The target is a ribosomal protein eL8/eL30/eS12/Gadd45 domain-containing protein from Eubacteriales: MKDKVFNYLGLAARGRLIVNGYNTCIFMAGKGKIKLIIMAEDLSENSAKKMIKLAKSRNIPYRVYGDKESLSHITGRTDSGIFGITDENITKVILEEIDHKKS

The starting binder is an antibody Fv: VH: QVQLVQSGAEVKKPGASVKVSCKASGYTSTGGAMHWVRQAPGQGLEWMGRIAINTGITKYAPRLQDRVTMTRDTSTSTVYMELSSLRSEDTAVYYCARLDYSLKGYELYWGQGTTVTVSS VL: DVVMTQSPLSLPVTLGQPASISCKSSQSLVDSDGNNYLNWFQQRPGQSPRRLIYEASLRASGVPDRFSGSGSGTDFTLKISRVEAEDVGVYYCMQNLQTPYTFGQGTRLEIK

Nothing here is measured in a lab: the structures and the effect of each change are computed predictions. Binder residues carry the prefix VH or VL, and unprefixed residues belong to the target. Numbering runs sequentially along each chain and follows no antibody scheme.

The site centres on an acidic loop, E41 to S44, and the helix that follows from E45. The third VH binding loop lies against this helix and reaches V64 on a nearby strand. The second covers F6 and Y65 and offers positive charges to E41, D67 and E69. VL meets S44, E45, N46 and K68. Each round makes a change to the best design so far, called the incumbent, and is judged against it.

Round 1 tries VH A52S, which ranks higher and becomes the incumbent. Alanine, in the second VH loop, only grazes target E41. Serine adds a hydroxyl that hydrogen bonds to this glutamate, while VH R50 gives up its salt bridge to the same residue. The exchange suggests that a small, well-placed donor suits E41.

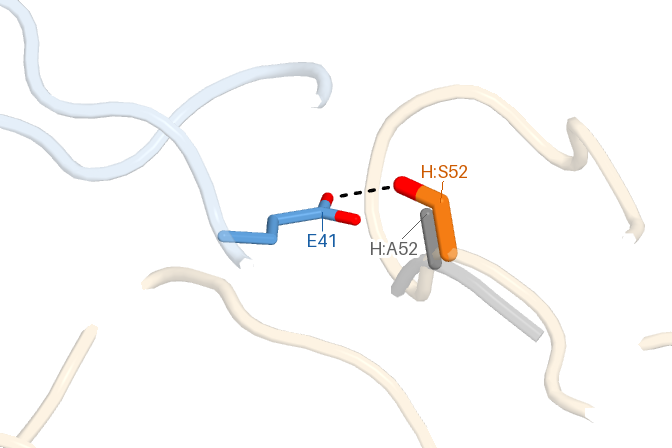
VH A52S beside target E41, with the old side chain in gray, the new one in orange and the target in blue. Dashes in these pictures mark polar contacts in a single prediction; a bond that most other predictions lack is treated as absent in the text.

In round 2, VH Y106I is predicted to boost binding and is carried forward. In the incumbent, this tyrosine in the third VH loop rests on A48 and I52 of the target helix. Isoleucine keeps those contacts and adds E45 and K49. Charged residues also offer nonpolar carbons, and the branched aliphatic side chain probably fits this surface better than a flat ring does.

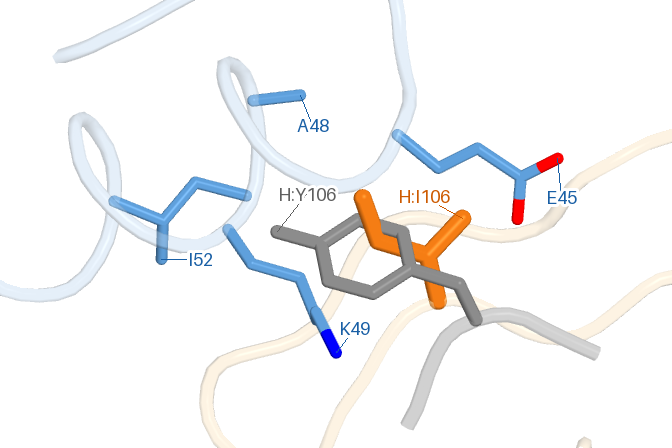
VH Y106I with target E45, A48, K49 and I52.

Round 3 makes VH Y101L, and the design ranks far lower. Tyrosine does two jobs from the third VH loop, hydrogen bonding to the backbone of E41 and packing against I52 and V64. Leucine retains only V64. Shorter and without a hydroxyl, it apparently cannot tie the target's loop, helix and strand together, so tyrosine stays.

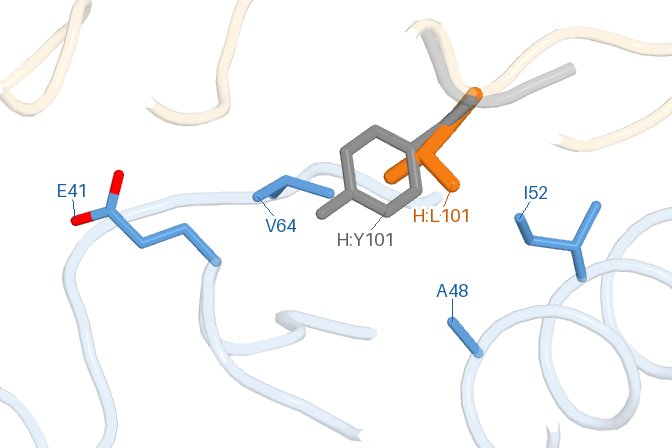
VH Y101L with target E41, A48, I52 and V64.

VL Y54F, in round 4, is predicted to be tolerated, with no gain to displace the incumbent. This framework tyrosine lies against E45 and hydrogen bonds to K49. Phenylalanine preserves the packing but loses the bond, which implies that the hydroxyl contributes little here.

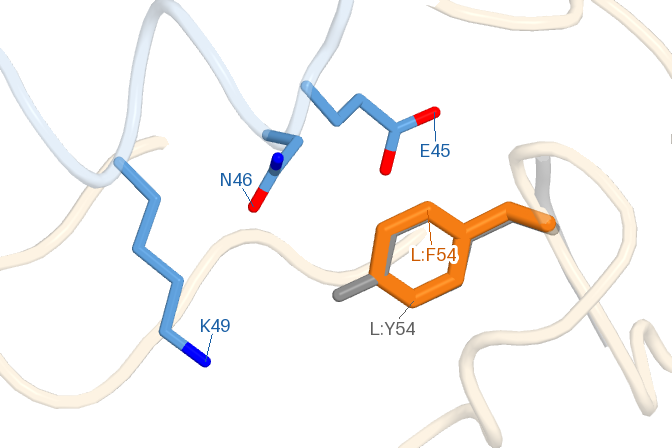
VL Y54F with target E45, N46 and K49.

Round 5 introduces VH T55Y, predicted to be severely damaging, and the incumbent stands. Threonine in the second VH loop sits against F6 and Y65. Tyrosine keeps Y65 but leaves F6 for I98, K101 and K102, near the target's C terminus. The disturbance spreads: VH N54 trades Y65 for K102, VH I57 loses F6, and VH Y101 loses its bond to the E41 backbone. The ring seems too bulky to fit without shifting the binder, and its new contacts do not compensate.

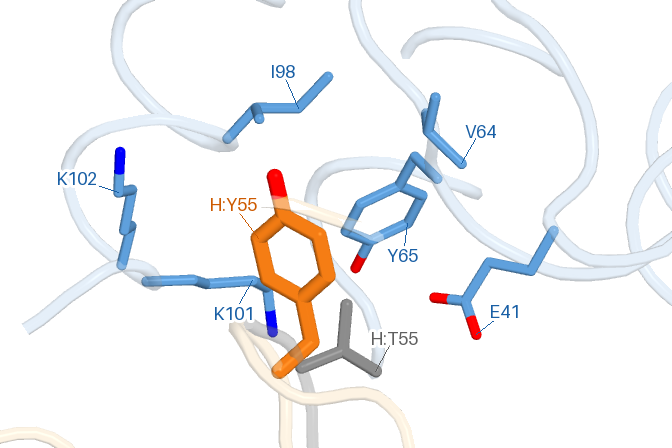
VH T55Y, with the old binder laid onto the new pose, among target E41, V64, Y65, I98, K101 and K102.

With VH G32K, round 6 ranks far below the incumbent. Glycine in the first VH loop makes only marginal contact with E41 and V64. Lysine packs against V64, but the bond from VH Y101 to the E41 backbone disappears. Although a positive charge near a glutamate looks attractive, no salt bridge forms, and the long side chain probably crowds the space that the tyrosine uses.

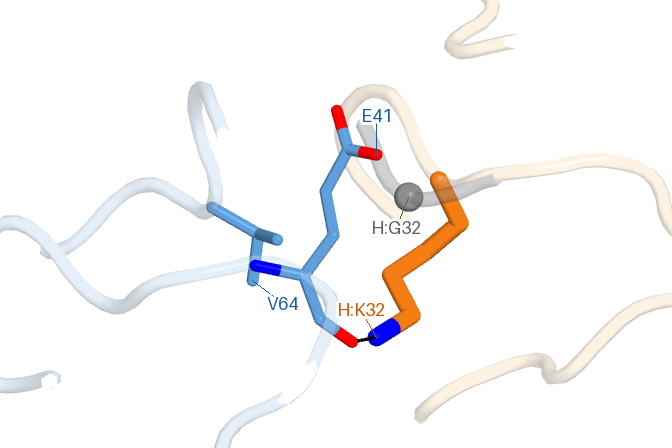
VH G32K with target E41 and V64.

Round 7 tests VH Y101K, which is predicted to diminish binding sharply and is set aside. Like tyrosine, lysine donates a hydrogen bond to the E41 backbone, but the packing against I52 and V64 is gone, and VL L58 also loses N46. The bond alone therefore appears insufficient: a flexible, charged chain is a poor substitute for a ring on this hydrophobic patch.

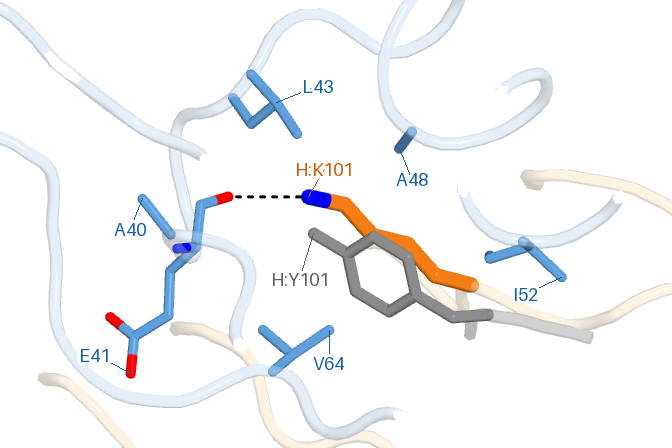
VH Y101K with target A40, E41, L43, A48, I52 and V64.

In round 8, VH R50S ranks about level with the incumbent, which is retained. At this stage the arginine, in the second VH loop, forms salt bridges with D42 and D67, whereas serine has no lasting contact with the target. VH K59 leaves E69 and takes over both aspartates, and VH Y101 slips off I52. The lysine's move may explain why removing the arginine costs so little.

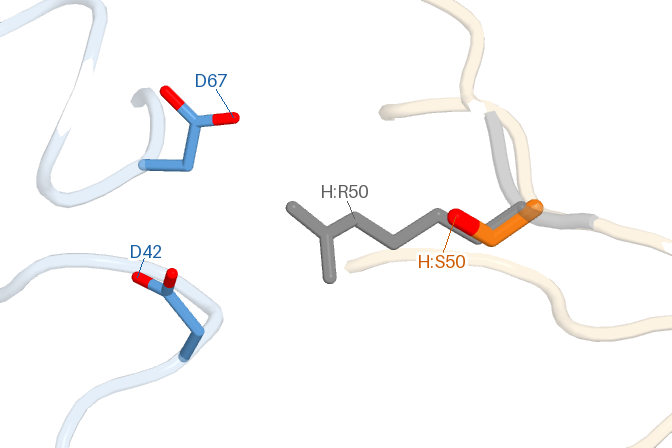
VH R50S with target D42 and D67.

Round 9 brings VL D31W, a change predicted to be advantageous, and it joins the incumbent. Aspartate in the first VL loop forms a salt bridge with K68. Tryptophan instead spreads across K68, D79 and S80, and neighbouring VL S32 comes to rest on D79. Broad packing seems worth more here than the ion pair. Removing a negative charge that lay near D79 in the starting design may also help, though this change cannot separate the two effects.

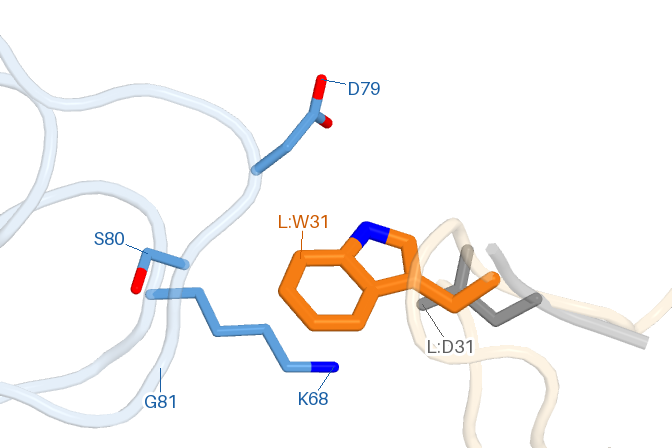
VL D31W with target K68, D79, S80 and G81.

Round 10 applies VH Y101L to the updated incumbent, and it again ranks far lower. This time leucine touches both I52 and V64, as tyrosine does, but the bond to the E41 backbone is missing, as is that from VL Y54 to K49. Read alongside the lysine variant, this suggests that the position needs hydrophobic packing and a hydrogen bond donor together.

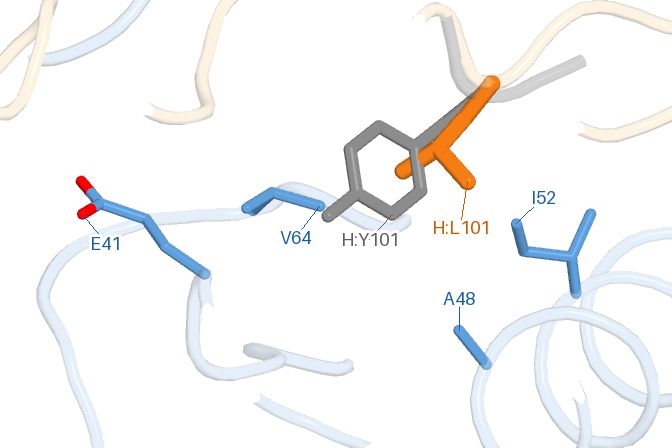
VH Y101L beside target E41, A48, I52 and V64.

VL E55I, in round 11, is predicted to diminish binding and is not kept. From the second VL loop, glutamate lies against S44 and N46 and hydrogen bonds to S44 and to the backbone of E45 and N46. Isoleucine retains only the packing against S44. The first turn of a helix has unpaired backbone NH groups, so the carboxylate probably serves as a cap, a role that a hydrocarbon cannot fill.

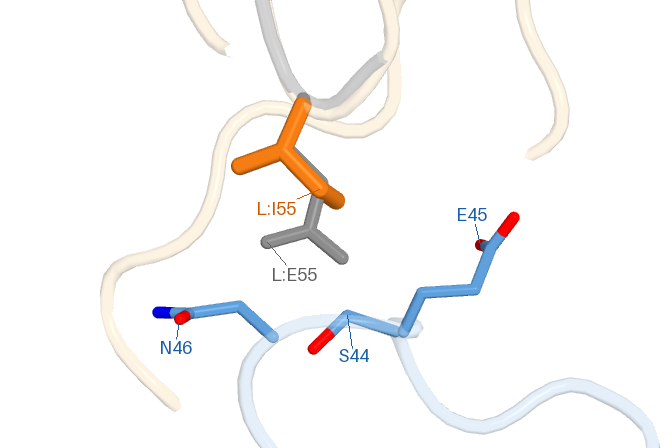
VL E55I with target S44, E45 and N46.

Round 12 makes VH L99N, which ranks below the incumbent. Leucine in the third VH loop packs against E45. Asparagine hydrogen bonds to it instead, while VL Y54 loses its bond to K49. Since round 4 suggests that this latter bond matters little, the likelier cause is local: the amide may not repay the lost packing and the cost of shedding water.

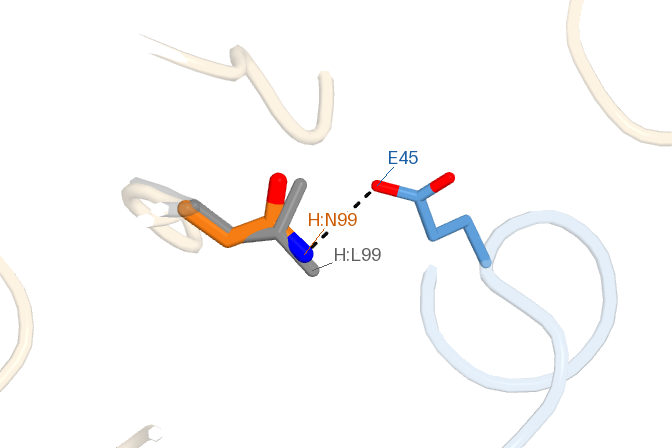
VH L99N with target E45.

In round 13, VH R50E is predicted to be damaging, so arginine remains. Its salt bridges to D42 and D67 give way to a carboxylate close to D67. VH K59 gains a bridge to D67, but that does not rescue the design. Because serine is tolerated here, repulsion between like charges is a better explanation than the loss of arginine itself.

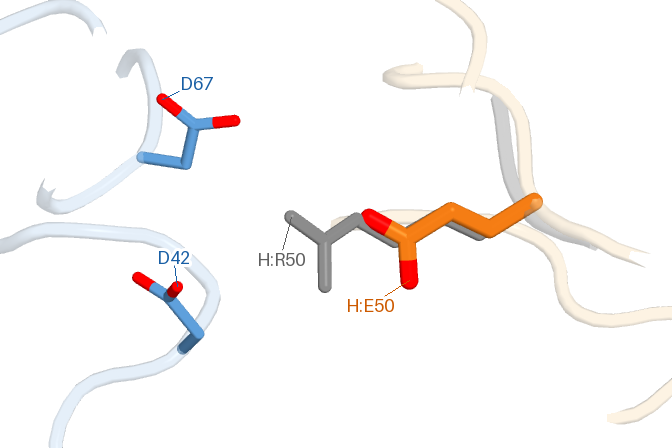
VH R50E with target D42 and D67.

Round 14 tries VH S52N, and it ranks lower, leaving serine in place. Asparagine preserves the hydrogen bond to E41 and adds packing against it, and VH R50 regains its salt bridge to E41. These contacts look favorable and do not explain the decline. Of the side chains tried here, serine ranks above both a smaller nonpolar one and a larger polar one.

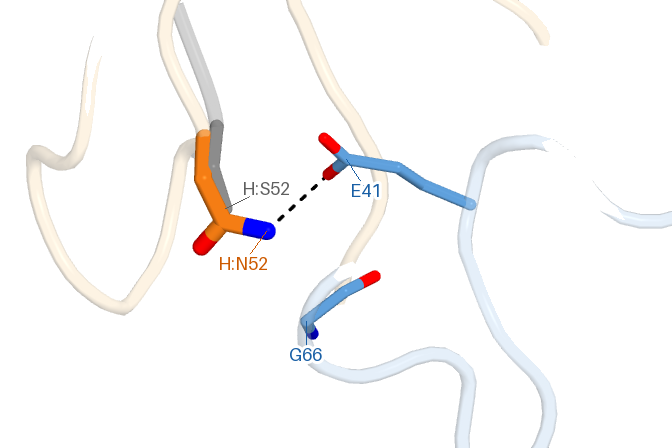
VH S52N with target E41 and G66.

The change in round 15 is VH I106H, which is predicted to diminish binding and is dropped. Isoleucine now lies against E45, A48 and K49. Histidine keeps E45 and K49 but loses A48, and VH Y101 parts from I52. That last loss also occurs without penalty in round 8, so a poorer fit to the helix seems more likely, consistent with isoleucine outranking tyrosine as well.

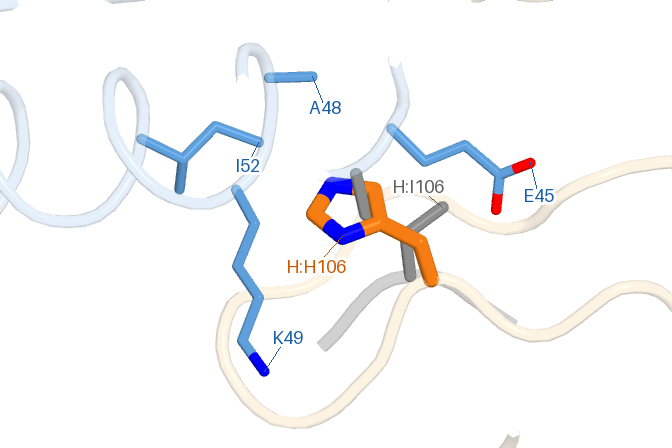
VH I106H with target E45, A48, K49 and I52.

Round 16 tests VH I53L, which leaves the ranking essentially unchanged, and the incumbent holds. Either side chain only brushes E41 from the second VH loop, so moving the branch point presumably alters little that the target touches.

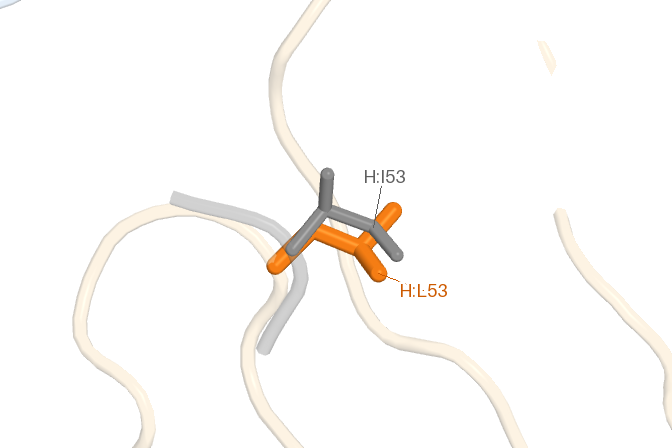
VH I53L, with no target residue near enough to be drawn.

The best design overall combines VH A52S/Y106I with VL D31W. It ranks far higher than the start, and its interface is predicted with confidence.

Its sequence is: VH: QVQLVQSGAEVKKPGASVKVSCKASGYTSTGGAMHWVRQAPGQGLEWMGRISINTGITKYAPRLQDRVTMTRDTSTSTVYMELSSLRSEDTAVYYCARLDYSLKGIELYWGQGTTVTVSS VL: DVVMTQSPLSLPVTLGQPASISCKSSQSLVWSDGNNYLNWFQQRPGQSPRRLIYEASLRASGVPDRFSGSGSGTDFTLKISRVEAEDVGVYYCMQNLQTPYTFGQGTRLEIK

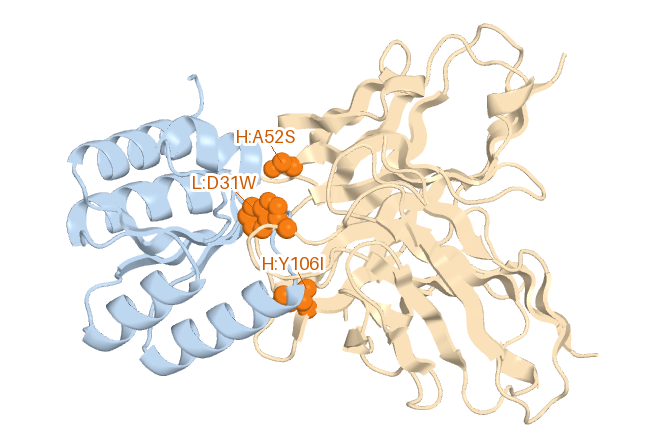
The whole final complex, with the target in pale blue, the binder in pale orange and the side chains changed by VH A52S/Y106I and VL D31W as orange spheres.

For this target, the predictions favor a tyrosine at VH 101 that both bonds to the E41 backbone and covers I52 and V64. Along the helix they favor aliphatic side chains, leucine at VH 99 and isoleucine at VH 106, with glutamate at VL 55 accepting hydrogen bonds from the first turn. E41 is best served by a small hydroxyl at VH 52, and the surface of K68, D79 and S80 by a broad aromatic ring at VL 31. The modelled interface also pairs VL R51 with E45, and VL N35 and VL Y37 with S44, although no change tests these positions.

There is some latitude in the hydroxyl of VL Y54, in isoleucine or leucine at VH 53, and in arginine or serine at VH 50. The predictions argue against a negative charge at VH 50, polar replacements for the aliphatic residues on the helix, and a hydrophobic residue at VL 55. Most strongly, they favor keeping VH Y101 and leaving VH G32 and VH T55 small, since the bulky replacements tried there come with the loss of that tyrosine's bond to the target backbone.